Student: The target is a DUF6916 domain-containing protein from Alphaproteobacteria: MNERLLQIEDFKPHVGEIVRFKGTRFAFPLDRIISDRRRLPKGAKRRPFILIFRGAKEREHLPDGIYECEIEGGPTHQIYVNPIHTPEPEWQEYQAVFT

The starting binder is a nanobody: EVQLVESGGGLVQAGDSLRLSCTASGRTVSDDSMAWFRQAPGKEREFVSVIDVEFGYIDYADSVRGRFSISADSAKNTVYLQMNSLKPEDTAVYYCAVDTGWIRLGRPGPKDYDHWGQGTQVTVSS

Backbone model:
Amino acid sequence: MNERLLQIEDFKPHVGEIVRFKGTRFAFPLDRIISDRRRLPKGAKRRPFILIFRGAKEREHLPDGIYECEIEGGPTHQIYVNPIHTPEPEWQEYQAVFT
Amino acid sequence: EVQLVESGGGLVQAGDSLRLSCTASGRTVSDDSMAWFRQAPGKEREFVSVIDVEFGYIDYADSVRGRFSISADSAKNTVYLQMNSLKPEDTAVYYCAVDTGWIRLGRPGPKDYDHWGQGTQVTVSS
Repeated sequence: MNERLLQIEDFKPHVGEIVRFKGTRFAFPLDRIISDRRRLPKGAKRRPFILIFRGAKEREHLPDGIYECEIEGGPTHQIYVNPIHTPEPEWQEYQAVFT
Repeated sequence: EVQLVESGGGLVQAGDSLRLSCTASGRTVSDDSMAWFRQAPGKEREFVSVIDVEFGYIDYADSVRGRFSISADSAKNTVYLQMNSLKPEDTAVYYCAVDTGWIRLGRPGPKDYDHWGQGTQVTVSS
């Protein structure tokens, strides 16, 4: 089964929706999508983008890894996700980078 | 040079409506993420609404959802904030802001924006 490259458009309708990380207790809203609006390099297969997930700060965090990410009421994707430095003490953010 | 000019503020009664305008120069409103923020006396600047015309994205702060509506008119290079059912707690200076060169879908903070207008005062009396 061939998988196509994921695009911003696959995630745009789901900004603000809860994403469940299957096989874990973690679920976080997709807080935002970030990308550089500059012109793409010649030969680029997609505009790069970053998903940011935001959860409450807890003693445990989601470790970096590949997860089956289930969007409530929507599709499931396998995505590499890692925690990122989060200056606000009440939150923990995670990123998924698509190049 | 990017410049943003807000207008449409004023003194109104609770329950009234106002429409704020933000006219841009140096950038096209459909090419950037544009937002409204507000700042009440003694408080930090807080997010109100965001629009990204290219990606068809609109969001609102929970406190204004259902009462405020953001839109853009590309021909006039202007973003609007229609504010209905105004309450005294909506009293603030309203700022429009733009983040040049980035696509931001979601609820941004003030640190994400590099250009700001001068602000327009909205005062809602009871």

How does it sit on the target?

Tutor: Every structure and effect on binding here comes from computation, not experiment. Numbering runs sequentially along each chain, rather than by an antibody scheme.

The binder's CDR3 loop lies along a target strand and the loop after it. Binder Gly101, Ile103 and Leu105 form backbone-to-backbone hydrogen bonds with target Arg37, Ser35 and Ile33, respectively, while binder Trp102 covers target Ile34, Ser35 and Asp36. Target Arg37 also forms salt bridges with Asp52 and Glu54 in CDR2 and a backbone hydrogen bond with Asp31 in CDR1. Binder Phe55 and Tyr57 rest against target Ile8 and Val15, respectively. This is our working design until a better one replaces it.

Student: Is the design with S33D and D52W predicted to bind more strongly?

Tutor: No, it appears to bind far more weakly, with no reliable placement on the target. Binder Ser33 only grazes target Arg37, whereas binder Asp52 pairs with its positive charge. Trading that salt bridge for a bulky, neutral ring is the likelier problem, though the mutations arrive together.

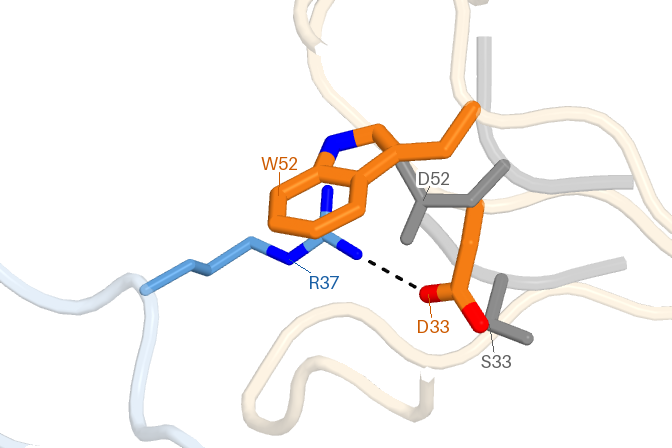
S33D and D52W beside target Arg37, with old side chains in gray, new ones in orange and target residues in blue. These views use one predicted model apiece and draw its polar contacts as dashes; the description keeps to bonds found in a majority of the models.

Student: What effect does G106V have on affinity?

Tutor: Predicted affinity falls sharply, and the binding pose becomes uncertain. Gly106 in CDR3 lightly contacts target Val15, Asp31 and Arg32. Glycine takes little room and allows unusual backbone angles, so branched valine may crowd the target or distort the loop.

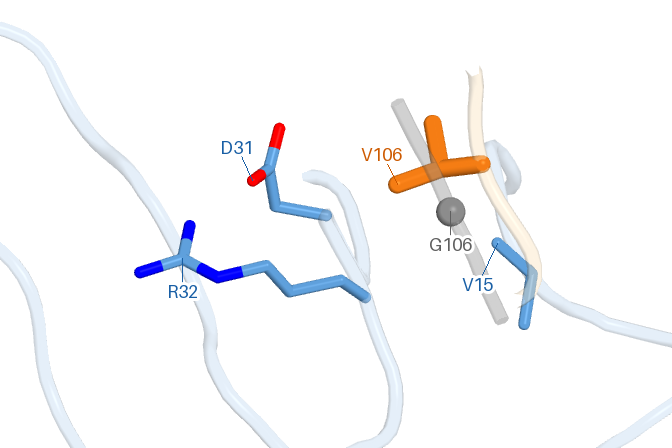
G106V with target Val15, Asp31 and Arg32.

Student: Would the nanobody bind better or worse after D52K and W102R?

Tutor: Far worse, by prediction, and no dependable complex emerges. Lysine reverses the charge of a partner of target Arg37, while arginine replaces the ring covering target Ile34 through Asp36. Both add positive charge near Arg37, so repulsion is plausible.

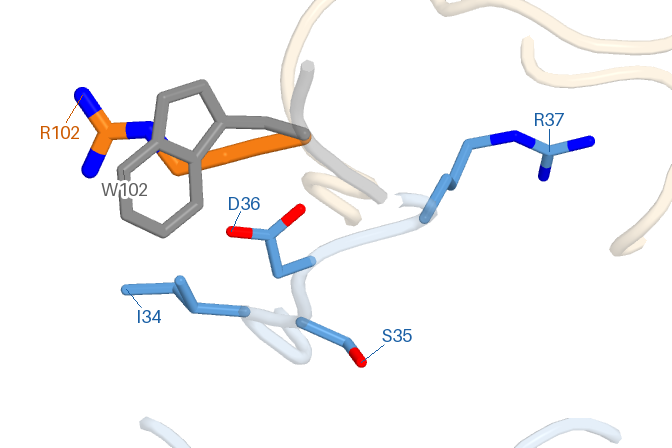
W102R with target Ile34, Ser35, Asp36 and Arg37.

Student: What outcome would you anticipate from D32E and I103H?

Tutor: A steep predicted decline, leaving the binder's position unresolved. Asp32 in CDR1 hardly meets target Arg37, and glutamate keeps its charge. Binder Ile103 nestles against target Ser35 and Arg37, where a flat, polar histidine may fit poorly, but its effect is not isolated.

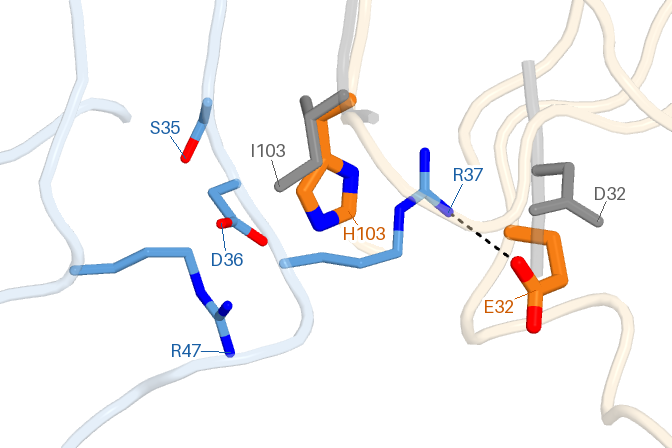
D32E and I103H with target Ser35, Asp36, Arg37 and Arg47.

Student: How does I103Y with L105W stack up against the working design?

Tutor: Far behind it in predicted binding, without a trustworthy pose. Both original residues pair with the target strand's backbone, and binder Leu105 also leans on target Lys12 and Ile33. Large aromatic rings might keep the backbones from approaching closely enough.

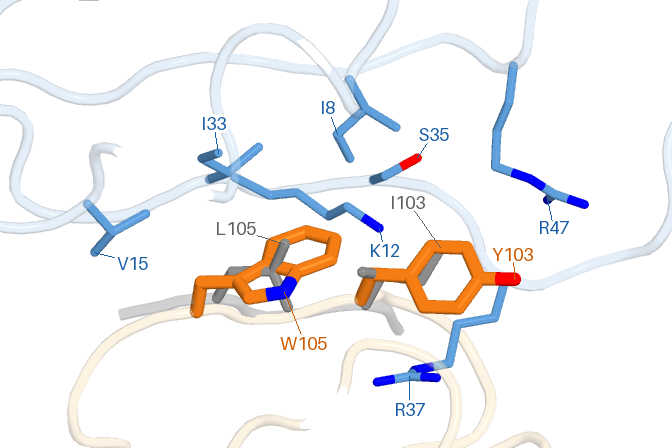
I103Y and L105W with target Ile8, Lys12, Val15, Ile33, Ser35, Arg37 and Arg47.

Student: After G101A and G106E, does the binder attach better than before?

Tutor: No, it is expected to attach far less well, and where it sits is unclear. Binder Gly101 bonds to target Arg37 through its backbone, which alanine could also do. Glutamate at binder position 106 adds bulk and negative charge near target Asp31, making it the stronger suspect.

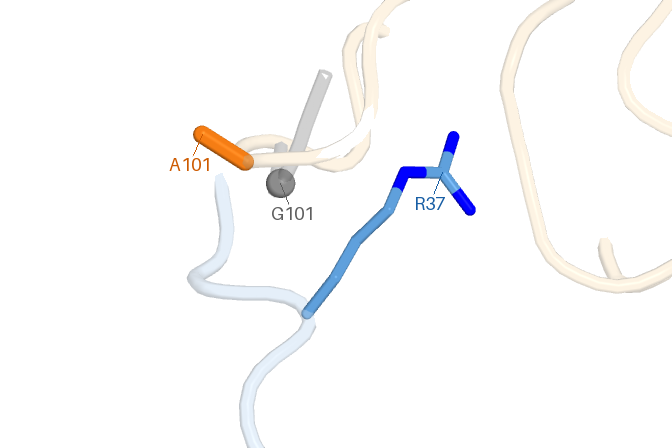
G101A with target Arg37.

Student: Is D52Q with I103E predicted to strengthen binding?

Tutor: No, binding appears much weaker, with no settled arrangement to inspect. Glutamine can hydrogen-bond but cannot reproduce the salt bridge to target Arg37. Glutamate puts a charge where isoleucine lies against target Ser35 and Arg37, and shedding its water there may be costly.

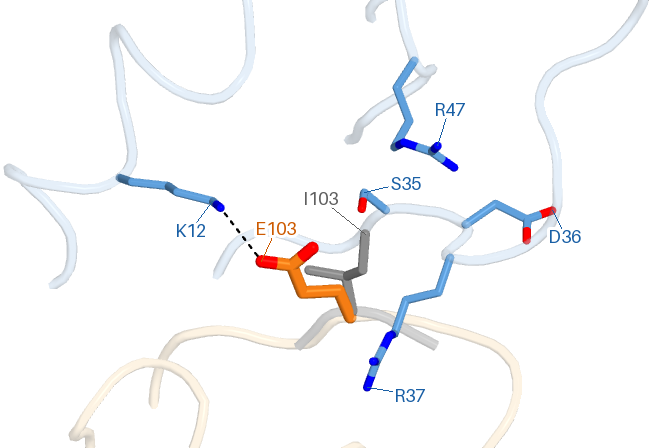
I103E with target Lys12, Ser35, Asp36, Arg37 and Arg47.

Student: How do D52Y and G106R affect affinity?

Tutor: Computed affinity drops greatly, and the new contacts cannot be read reliably. Tyrosine removes a negative charge beside target Arg37. The new arginine could in principle pair with target Asp31, but there may be no room for it.

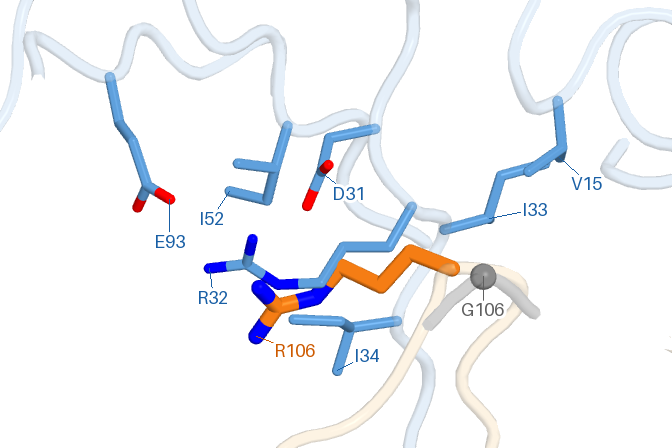
G106R laid onto the earlier design's pose, with target Val15, Asp31, Arg32, Ile33, Ile34, Ile52 and Glu93.

Student: Would binding be better or worse after S33R?

Tutor: Worse, according to the prediction. Like serine, the arginine only brushes target Arg37. Elsewhere, binder Ile103 gains contact with target Arg47, and binder Leu105 with target Ile8. These contacts do not explain the decline.

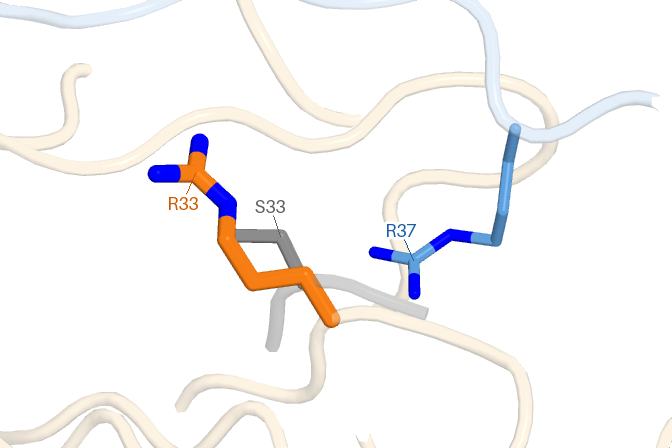
S33R with target Arg37.

Student: What would you expect from G101N and L105I?

Tutor: A predicted improvement, so this becomes the working design. Binder Asn101 keeps the backbone bond to target Arg37. Binder Ile105 retains leucine's contacts with target Lys12 and Ile33 and also reaches Val15. Meanwhile, binder Ile103 picks up target Arg47, and binder Phe55 loses target Ile8. Isoleucine's different branching may suit the nonpolar patch around Val15, but either mutation could supply the gain.

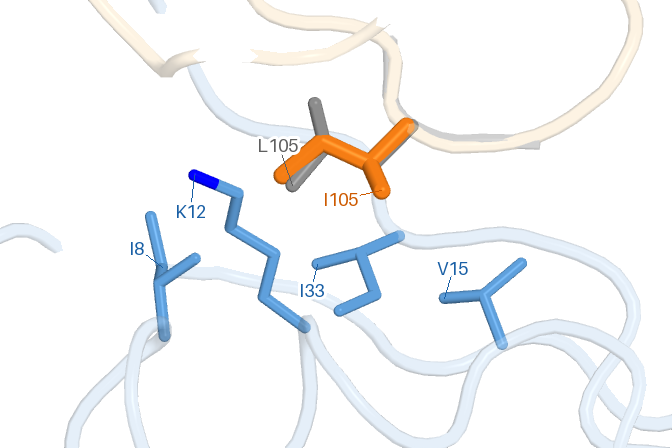
L105I with target Ile8, Lys12, Val15 and Ile33.

Student: How does F55M with G106A compare with that working design?

Tutor: Far behind it in modelled binding, with no convincing placement. Binder Phe55 has a backbone hydrogen bond to target Lys12, which methionine could in principle keep. Even alanine may be too much at binder position 106, although this pair cannot establish that.

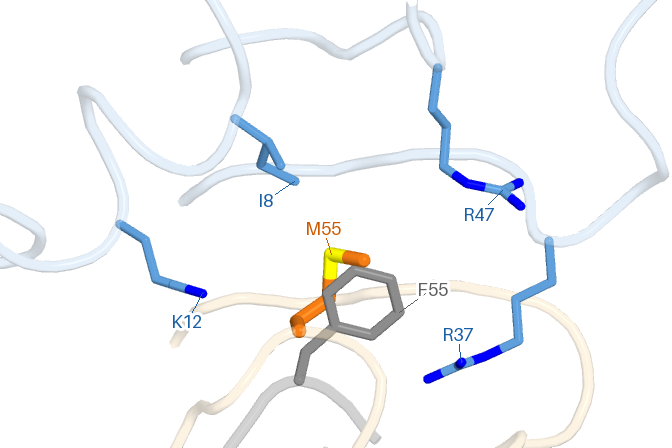
F55M with target Ile8, Lys12, Arg37 and Arg47.

Student: Does the binder attach better with E54M and G106R?

Tutor: No, predicted attachment is far poorer, and the geometry is in doubt. Neutral methionine cannot maintain binder Glu54's salt bridge to target Arg37, while arginine puts a long side chain where glycine skims the target. Either could be damaging.

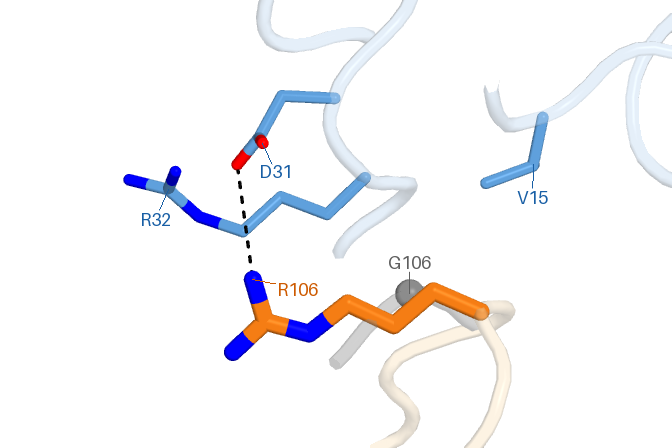
G106R with target Val15, Asp31 and Arg32.

Student: Is the design with G56F and G106Q predicted to bind more strongly?

Tutor: No, it appears far weaker and cannot be placed with confidence. Gly56 in CDR2 just reaches target Lys12, much as binder Gly106 just reaches target Val15, Asp31 and Arg32. Light contact need not mean spare room, and either glycine may also help shape its loop.

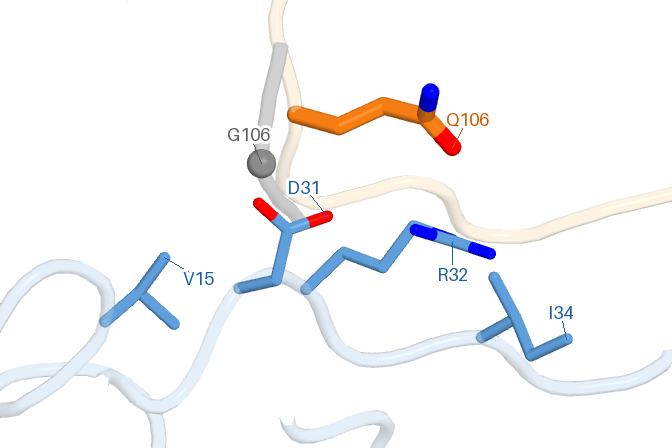
G106Q with target Val15, Asp31, Arg32 and Ile34.

Student: What do F55Q and N101S do to affinity?

Tutor: Predicted affinity increases, and both join the working design. Binder Gln55 keeps the backbone hydrogen bond to target Lys12 and adds a side-chain one, suggesting that an amide suits this lysine better than a nonpolar ring. Binder Ser101 preserves the backbone bond to target Arg37, while binder Ile103 loses touch with target Arg47. The two mutations' contributions cannot be separated.

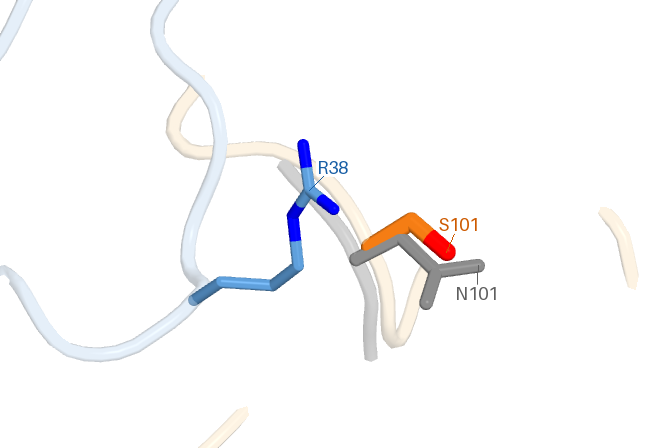
N101S with target Arg38.

Student: Would it bind better or worse after D32Q and W102S?

Tutor: Much worse, by prediction. Binder Gln32 stays at the fringe of target Arg37, as aspartate does. Binder Ser102 keeps the backbone hydrogen bond to Arg37 but loses tryptophan's packing against target Ile34, Ser35 and Asp36. That suggests the broad ring matters, though the charge lost through D32Q may contribute.

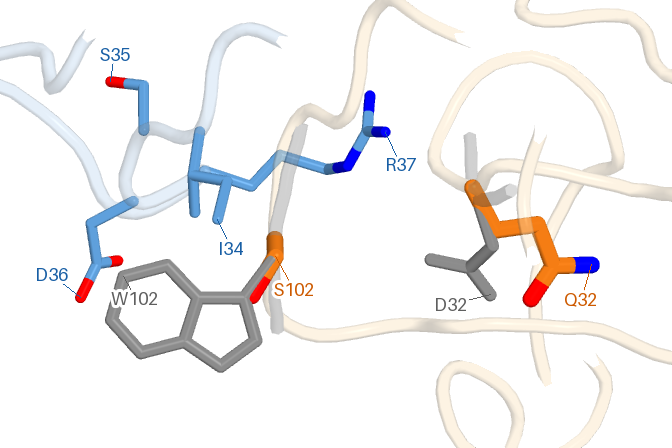
D32Q and W102S with target Ile34, Ser35, Asp36 and Arg37.

Student: What outcome would you anticipate from R107N?

Tutor: An improvement in predicted binding, and the working design takes it on. Arg107 in CDR3 has no consistent target contact, whereas asparagine sits against target Asp31 and hydrogen-bonds to it. The shorter amide seems better placed for that acidic residue. This mutation earns the gain alone, even though binder Ile105 loses its packing against target Ile33.

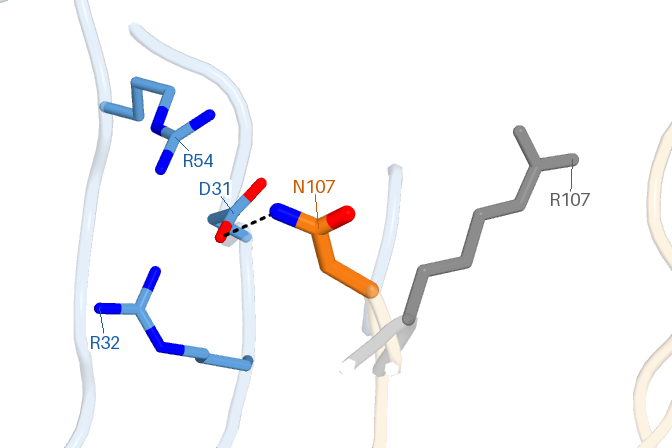
R107N with target Asp31, Arg32 and Arg54.

Student: How does D52N with W102Y stack up against the working design?

Tutor: Far behind it in predicted binding. Binder Asn52 makes no lasting contact, and binder Glu54 also loses its salt bridge to target Arg37. Binder Tyr102 still covers target Ile34 and Ser35 but gives up Asp36 and the backbone bond to Arg37. Binder Asp32 gains a salt bridge to Arg37, and binder Asn107 a backbone bond to target Asp31, but binder Arg27 now brings a like charge close to Arg37. Even conservative mutations, taken together, seem to upset this network.

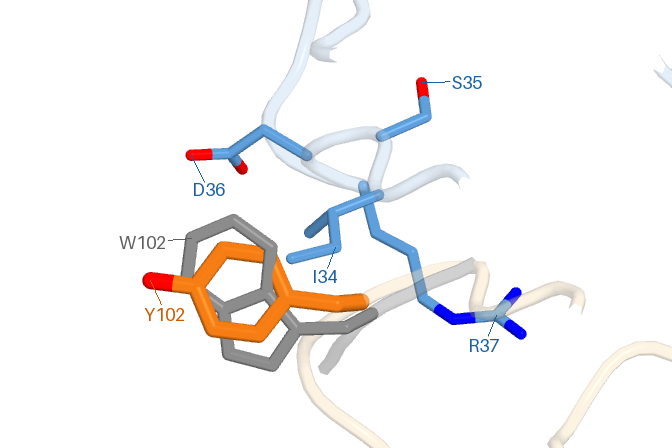
W102Y with target Ile34, Ser35, Asp36 and Arg37.

Student: Which design comes out best overall?

Tutor: The one carrying F55Q, G101S, L105I and R107N relative to the start. It is predicted to bind far better than the starting design, with a confidently modelled interface. Its sequence is: EVQLVESGGGLVQAGDSLRLSCTASGRTVSDDSMAWFRQAPGKEREFVSVIDVEQGYIDYADSVRGRFSISADSAKNTVYLQMNSLKPEDTAVYYCAVDTSWIRIGNPGPKDYDHWGQGTQVTVSS

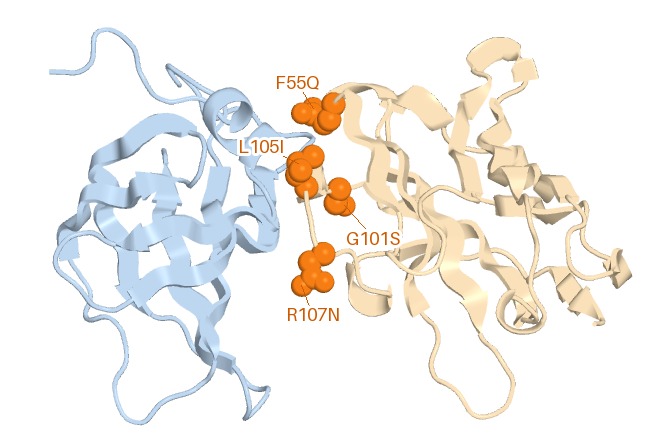
The whole final complex, with the target in pale blue, the binder in pale orange and side chains that differ from the start as orange spheres.

Student: So what does this target want from a binder?

Tutor: The predictions favor acidic partners for target Arg37, supplied by binder Asp52 and Glu54, and a CDR3 backbone paired with target Ile33, Ser35 and Arg37. Along that binder loop, they favor the broad ring of Trp102, branched nonpolar side chains at 103 and 105, and glycine at 106. Position 101 bonds through its backbone and accommodates serine or asparagine. On the flanks, neutral amides appear useful, with binder Gln55 meeting target Lys12 and binder Asn107 meeting target Asp31.

They argue against removing the acids around target Arg37 or adding positive charge nearby. In CDR3, they disfavor replacing Trp102, putting rings at 103 or 105 or a charge at 103, and giving position 106 a side chain. Most of this rests on paired mutations, so the clearest single-position lessons are to keep Gly106, avoid arginine at binder position 33, and prefer asparagine to arginine at 107.